The starting design is an antibody Fv that sits across strands and adjoining loops of its target, the Fe-S cluster assembly iron-binding protein IscA from Pseudonocardiaceae.

Target sequence: MLALTETAAEAISNILETNEMPEGSGLRIAATPNMAEEGLELSVAPNPAADDTVLEGGGAVIFLEPMAASALDDKVLDVERIPENESDGSGDEYRFAITPQSELQG

Starting design: VH: QVQLQQWGAGLLKPSETLSLTCAVYGGSLRNAVFSWIRQPPGKGLEWIGEINRYGSTNYNPSLKSRVTMSVDTSKNQFSLKVSSVTAADTAVYFCARSLWGGVGGRVWGKGTTVTVSS VL: QSVLTQPPSASGTPGQRVSISCSGSSSNIGGREVWWYQQLPGTAPKLLIFIDMLRPSGVPDRFSGSKSGTSASLAISGLRSEDEADYYCAAFDSSLNAEVFGTGTKVTVL

In silico complex, binder last:
């Protein structure tokens, strides 16, 4: 199962807040046929798709499309926030990083 | 959907400054970093550096003293300058855009051949 | 000096399996996701594998990636003449704070 750092959970929560999404929304991570040539697709979604895996933790909600869930199963999602230095954080940008889980993930 | 077009002077003399520009079409600059990667004839790829839409840069340590990148957000363009060029700077130069630190993938420009005459 | 090491060449006949190794360190492959690129002559590299093993849409399932410790591998099963290209691994290196590429492997179909 994909794990999140505290900083990643905060970042995802902030992304949802700044996009003014309704309760139950999440960050959807997908490997879709037409757009996945360049990588995973990250988008804010109001609800999961039928076959998505739902992860919650630290105020973050993530929806994983089945292929993305498989690829990320043994990974940790981390993030670097790149601040715009604005008072409301609306210009902030995020760099996600994917690292292996510890050797105790078994 | 996102496309990169690149241009700049292709023939230089030693000691001149290489200058290339890359324009981004059909996509947002948000959560993107824009990079330059070069490939000398018959050799491998070398990452030069990256810049975001706010002008924050990160350069290959081996090139840092000669490299400057800039961005013009009003034109959706980013640029590379390499000062004091030599024959070792002869290469195809690619621009690229990466999303979400690379997790969201990368799109490449078609490349610009730069030749530094001896 | 290159940070990620690949064999300079690999070859096979149509239908065979070819594997390409990529050797790195704990500061790159051991700690970060691995990417693989295919480069046909005169073109920009094309993403073939990312996040160690994931194939983008349009990449045939005969291409597969794997990672163990500080090394990664790309395998091409059912080799075809159109697979003749240069192949590069890539990863972020945390000690250099830079992207690093492998030395490249030319695959020849005999």

Numbering is sequential along each chain. CDR-H3 lies at the centre of the interface, where heavy-chain Trp100 and Val103 meet a hydrophobic patch formed by target Leu40, Leu42, Tyr94, Phe96 and Ile98. To one side, CDR-H1 and CDR-H2 face target Glu93 and Arg95. To the other, the light chain covers target Leu40, Ala71, Leu72 and Lys75, and both chains reach the acidic loop around target Glu38. All structures and binding effects here are model predictions, and experiments might show something different.

## Mutant 1: heavy-chain 100

With asparagine in place of heavy-chain Trp100, the mutant comes out far behind in the prediction. The tryptophan rests against target Leu42, Tyr94 and Phe96, and its backbone hydrogen-bonds to that of Phe96. The mutant has no reliable pose, probably because a small polar amide cannot cover this hydrophobic surface.

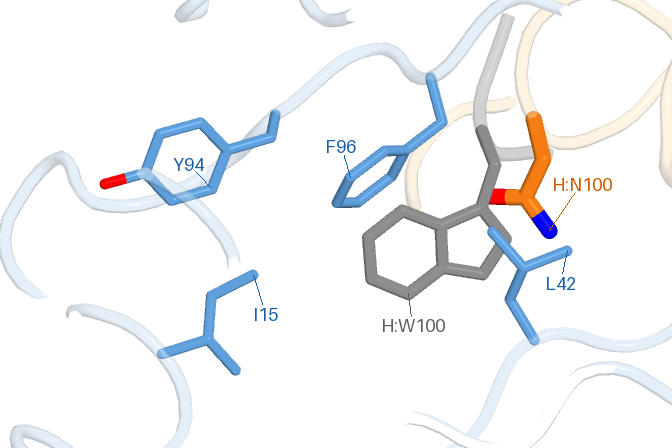
Asparagine (orange) in place of heavy-chain Trp100 (gray), with target Ile15, Leu42, Tyr94 and Phe96 in blue. Only one of the repeated predictions is pictured each time, with dashes for its possible hydrogen bonds; only those that persist from model to model count as bonds in the text.

## Mutant 2: heavy-chain 100

Isoleucine in place of heavy-chain Trp100 gives a far poorer predicted binder than the working design, which is still the starting one. No dependable complex emerges. Isoleucine is hydrophobic too, so spanning target Leu42, Tyr94 and Phe96 seems to take the breadth of the indole ring as well.

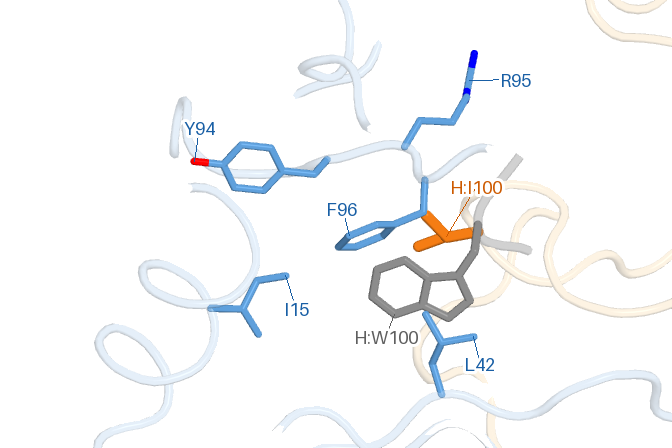
Isoleucine in place of heavy-chain Trp100, beside target Leu42, Tyr94 and Phe96.

## Mutant 3: heavy-chain 105 and 106

Aspartate in place of heavy-chain Gly105, together with lysine in place of heavy-chain Arg106, puts the mutant far behind in the prediction. Both original residues graze target Glu38, and the glycine also Gly39. The mutant cannot be placed with confidence. A new carboxylate may be repelled by this acidic loop, but the two mutations' effects are not separated.

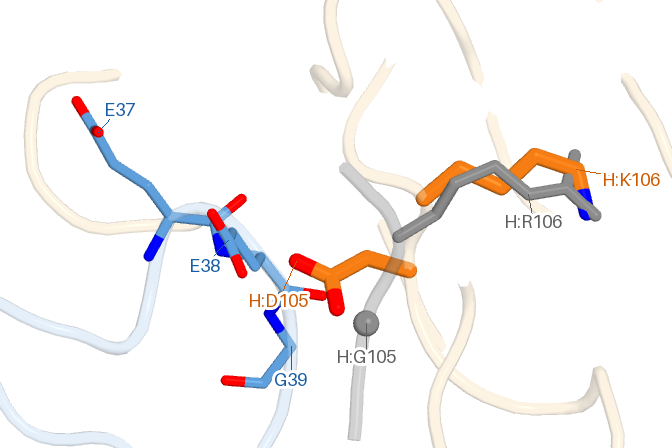
Aspartate and lysine in place of heavy-chain Gly105 and Arg106, laid onto the working design's pose near target Glu37, Glu38 and Gly39.

## Mutant 4: light-chain 51

The mutant with glutamate in place of light-chain Ile51 is a much poorer predicted binder. The isoleucine nestles against target Leu40 and Leu72, whereas the mutant's position on the target is uncertain. Burying a charge between leucines is likely costly, even with target Lys75 nearby.

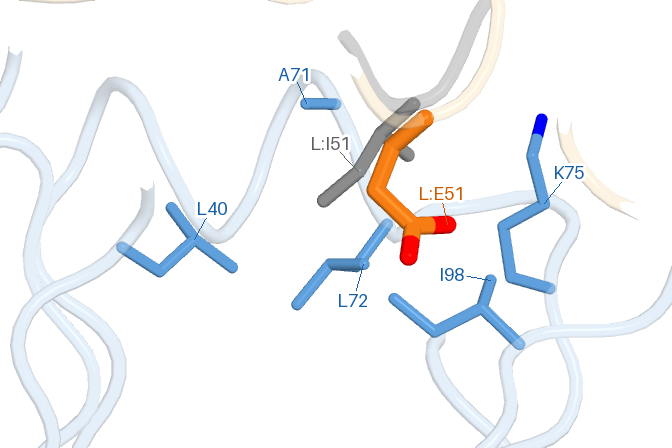
Glutamate in place of light-chain Ile51, laid onto the working design's pose near target Leu40, Leu72 and Lys75.

## Mutant 5: heavy-chain 105

Lysine in place of heavy-chain Gly105 comes out about level in the prediction. Where glycine only brushes the acidic loop, lysine lies along target Glu37, Glu38 and Glu41 and forms a salt bridge with Glu41. However, heavy-chain Val103 and light-chain Leu54 lose their packing against target Leu40, which may cancel the gain. The working design keeps glycine.

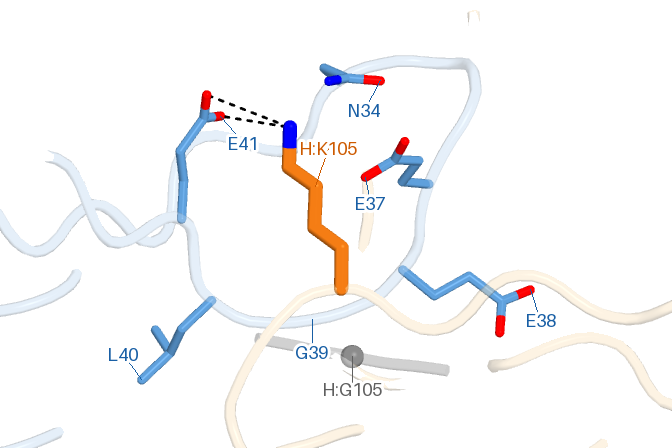
Lysine in place of heavy-chain Gly105, with target Glu37, Glu38, Leu40 and Glu41.

## Mutant 6: heavy-chain 101 and light-chain 50

Combining glutamate in place of heavy-chain Gly101 with asparagine in place of light-chain Phe50 yields a far poorer predicted binder. The glycine skims target Tyr94, Arg95 and Phe96, and the phenylalanine covers target Gly39 and Leu40. The mutant has no trustworthy pose. Crowding at the first site, lost hydrophobic cover at the second, or both could be responsible.

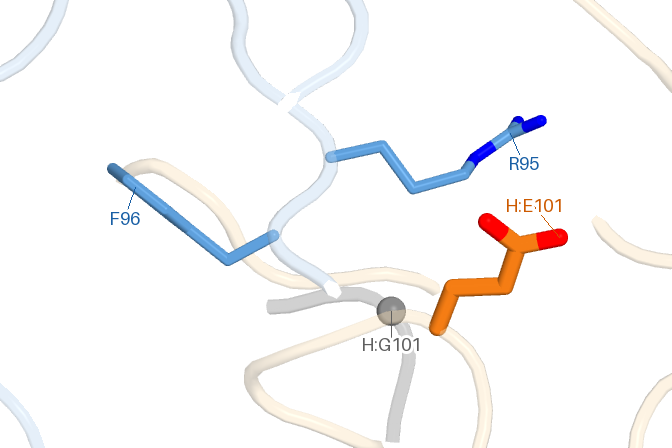
Glutamate in place of heavy-chain Gly101, next to target Arg95 and Phe96.

## Mutant 7: heavy-chain 33

With tryptophan in place of heavy-chain Val33, the mutant comes out ahead in the prediction and becomes the working design. Valine hardly reaches target Arg95, while tryptophan packs against both Arg95 and Ile82. The larger ring appears to fill spare room, offering a flat face that suits an aliphatic side chain and an arginine alike.

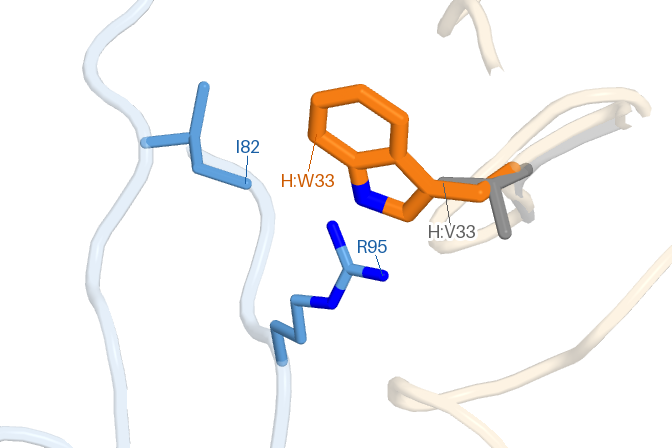
Tryptophan in place of heavy-chain Val33, with target Ile82 and Arg95.

## Mutant 8: light-chain 32

Tryptophan in place of light-chain Arg32 makes a poorer predicted binder and is not kept. Both side chains lean on target Ala97, so the extra bulk finds no new partner. The contacts do not explain the decline.

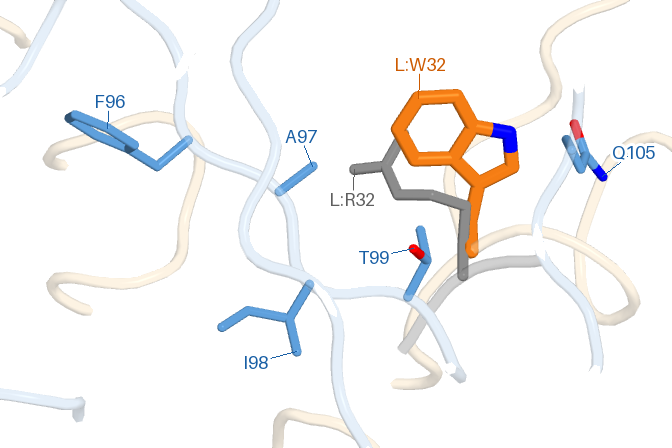
Tryptophan in place of light-chain Arg32, near target Ala97, Ile98 and Thr99.

## Mutant 9: heavy-chain 53

The mutant carrying threonine in place of heavy-chain Arg53 falls behind in the prediction. Arginine lies against target Glu93 and forms a salt bridge with it, whereas threonine offers only a hydrogen bond. A short neutral side chain apparently cannot make up for the lost charge pairing and packing.

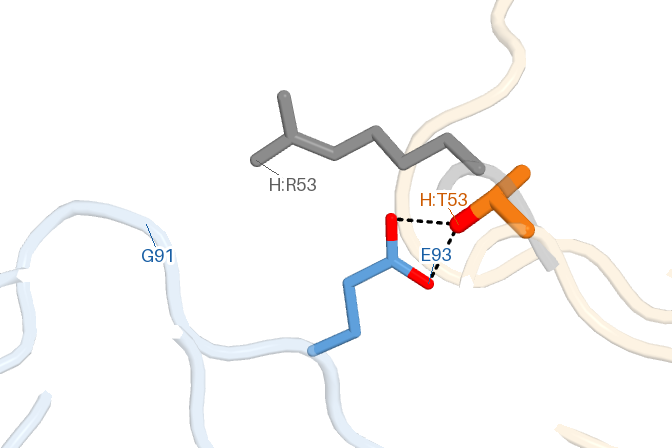
Threonine in place of heavy-chain Arg53, with target Gly91 and Glu93.

## Mutant 10: heavy-chain 50 and light-chain 30

Aspartate in place of heavy-chain Glu50, along with aspartate in place of light-chain Gly30, gives a poorer predicted binder. The shorter heavy-chain acid retains the salt bridge to target Arg95. On the light chain, a glycine that grazes target Pro100 gives way to a negative charge near target Glu103. Repulsion there is a plausible cause, though the heavy-chain mutation may contribute.

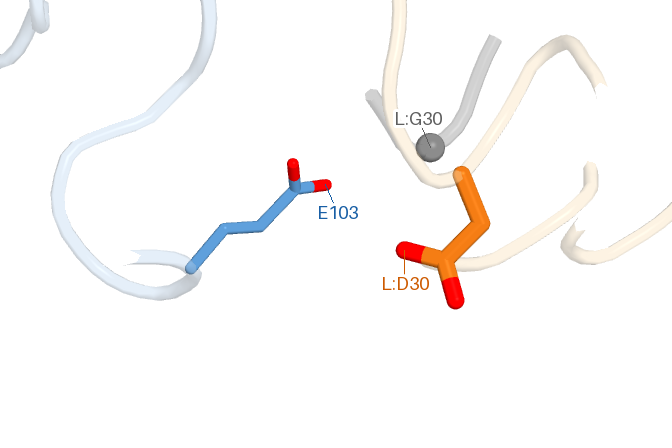
Aspartate in place of light-chain Gly30, near target Glu103.

## Mutant 11: heavy-chain 101 and light-chain 56

With tyrosine in place of heavy-chain Gly101 and lysine in place of light-chain Pro56, the mutant lands far behind in the prediction. The glycine lightly touches the target strand from Tyr94 to Phe96, and the proline rests on target Glu38. No reliable pose shows what replaces these contacts. The tyrosine may not fit, but losing the rigid proline could also matter.

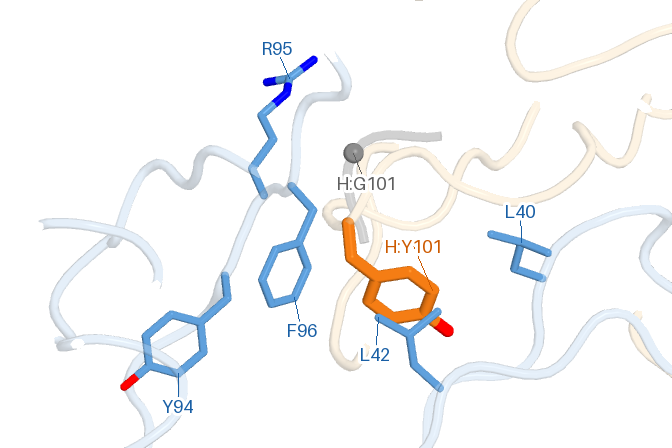
Tyrosine in place of heavy-chain Gly101, laid onto the working design's pose near target Leu42, Tyr94, Arg95 and Phe96.

## Mutant 12: heavy-chain 30 and 102

Glutamine in place of both heavy-chain Arg30 and heavy-chain Gly102 makes a better predicted binder, and both mutations are carried forward. In the working design the arginine by now only brushes target Ser90 and Glu93, and its replacement just grazes Glu93. Heavy-chain position 102 has no lasting target contact either way, while light-chain Glu33 stops packing against target Ile98. These contacts do not account for the gain.

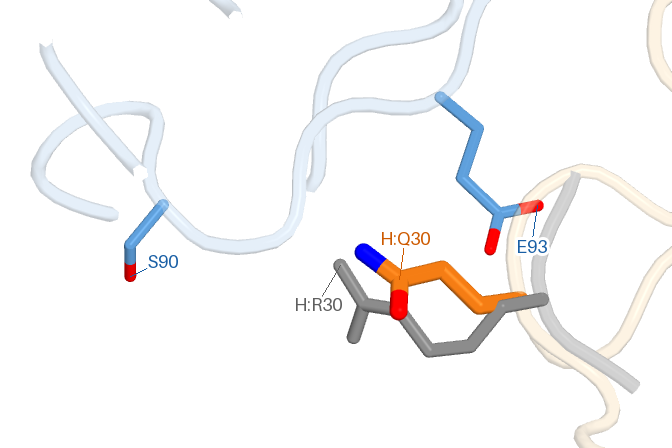
Glutamine in place of heavy-chain Arg30, with target Ser90 and Glu93.

## Mutant 13: heavy-chain 100 and 104

Pairing isoleucine in place of heavy-chain Trp100 with tyrosine in place of heavy-chain Gly104 leaves the mutant far behind in the prediction. It gives up the indole on target Leu42, Tyr94 and Phe96, adds bulk where glycine skims target Glu37, Gly39 and Leu40, and has no dependable pose. The isoleucine alone is very damaging in mutant 2, so little can be concluded about the tyrosine.

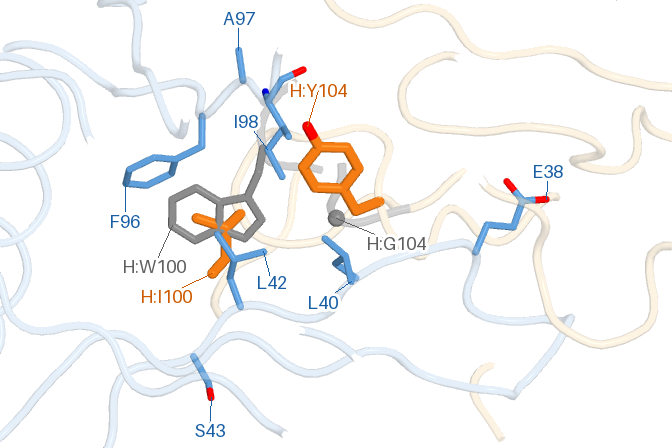
Isoleucine and tyrosine in place of heavy-chain Trp100 and Gly104, with target Glu38, Leu40, Leu42 and Phe96.

## Mutant 14: heavy-chain 100

Lysine in place of heavy-chain Trp100 produces a far poorer predicted binder. The complex is again uncertain. Lysine has length, but it brings a charge and no flat face to target Leu42, Tyr94 and Phe96. Taken with asparagine and isoleucine, this suggests that the site needs a large aromatic ring.

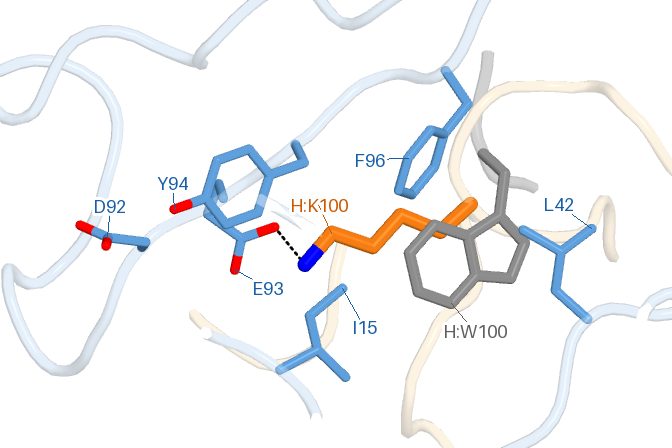
Lysine in place of heavy-chain Trp100, among target Ile15, Leu42, Tyr94 and Phe96.

## Mutant 15: heavy-chain 103 and light-chain 53

The mutant with isoleucine in place of heavy-chain Val103 and lysine in place of light-chain Met53 comes out ahead in the prediction, and both mutations join the working design. Isoleucine keeps valine's backbone hydrogen bond to target Leu40 and its packing against Phe96 and Ile98, and also reaches Leu42. Lysine rests on target Ala71, which the methionine no longer touches steadily, and light-chain Glu33 regains its packing against target Ile98. Fuller hydrophobic contact may explain the gain, but neither mutation can be credited alone.

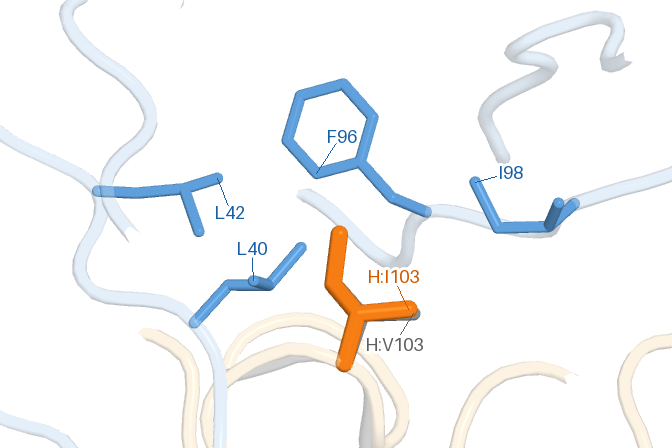
Isoleucine in place of heavy-chain Val103, with target Leu40, Leu42, Phe96 and Ile98.

## Mutant 16: light-chain 32

Histidine in place of light-chain Arg32 gives a better predicted binder and is kept. Arginine leans on target Ala97, whereas histidine only brushes target Ile98, Thr99 and Pro100. The larger changes lie elsewhere: new backbone-to-backbone hydrogen bonds join heavy-chain Gly105 to target Glu38 and Leu40, and heavy-chain Arg106 to target Glu38. Meanwhile, heavy-chain Trp33 loses its packing against target Arg95, and light-chain Glu33 its hydrogen bonds to target Ile98. Unlike the bulky tryptophan tried here, histidine may let the Fv settle so that CDR-H3 pairs with the acidic loop.

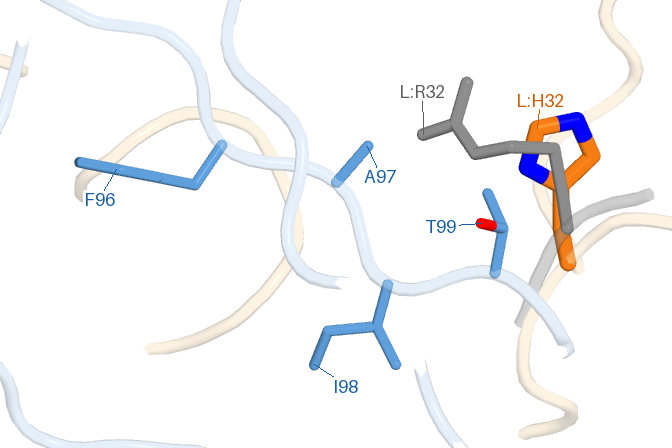
Histidine in place of light-chain Arg32, near target Ala97, Ile98 and Thr99.

## Mutant 17: heavy-chain 101

With leucine in place of heavy-chain Gly101, the mutant comes out far behind in the prediction. Glycine makes only glancing contact with target Tyr94, Arg95 and Phe96, yet the leucine mutant cannot be reliably placed. This single mutation agrees with the double mutants carrying glutamate or tyrosine here. The loop probably lacks room for a side chain or needs a backbone shape that favors glycine.

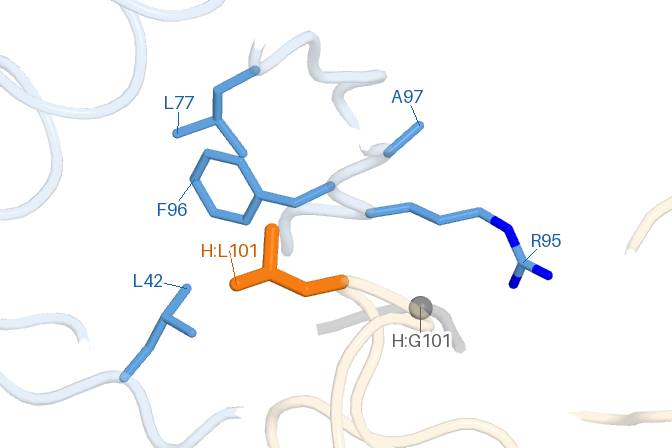
Leucine in place of heavy-chain Gly101, laid onto the working design's pose near target Leu42, Arg95, Phe96 and Ala97.

## The final design and what the target wants

The best design overall is mutant 16, a far better predicted binder than the start. It carries heavy-chain Gln30, Trp33, Gln102 and Ile103, with light-chain His32 and Lys53.

Final design: VH: QVQLQQWGAGLLKPSETLSLTCAVYGGSLQNAWFSWIRQPPGKGLEWIGEINRYGSTNYNPSLKSRVTMSVDTSKNQFSLKVSSVTAADTAVYFCARSLWGQIGGRVWGKGTTVTVSS VL: QSVLTQPPSASGTPGQRVSISCSGSSSNIGGHEVWWYQQLPGTAPKLLIFIDKLRPSGVPDRFSGSKSGTSASLAISGLRSEDEADYYCAAFDSSLNAEVFGTGTKVTVL

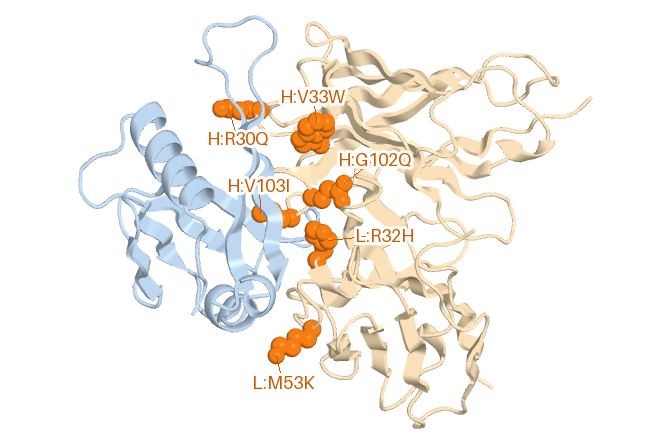
The final complex, with the target in pale blue, the binder in pale orange and the side chains that differ from the start as orange spheres.

The predictions favor a hydrophobic centre. This means tryptophan at heavy-chain 100 against target Ile15, Leu42, Tyr94 and Phe96, and a branched aliphatic residue at heavy-chain 103 against target Leu42, Phe96 and Ile98. Light-chain Phe50 and Ile51 cover target Leu40, and a large aromatic at heavy-chain 33 extends the packing to target Ile82.

Around that centre, they favor complementary charges: heavy-chain Arg53 with target Glu93, heavy-chain Glu50 with target Arg95, heavy-chain Arg97 with target Glu37, and light-chain Asp52 with target Lys75. Only the first pair is tested by a single mutation. CDR-H3 also holds the target through backbone hydrogen bonds, and histidine is preferred to arginine or tryptophan at light-chain 32.

The predictions argue against smaller or charged replacements for heavy-chain Trp100, a side chain at heavy-chain Gly101, and an acid at light-chain 51. Less certainly, since the evidence comes from double mutants, they also disfavor new negative charges near target Glu38 or Glu103.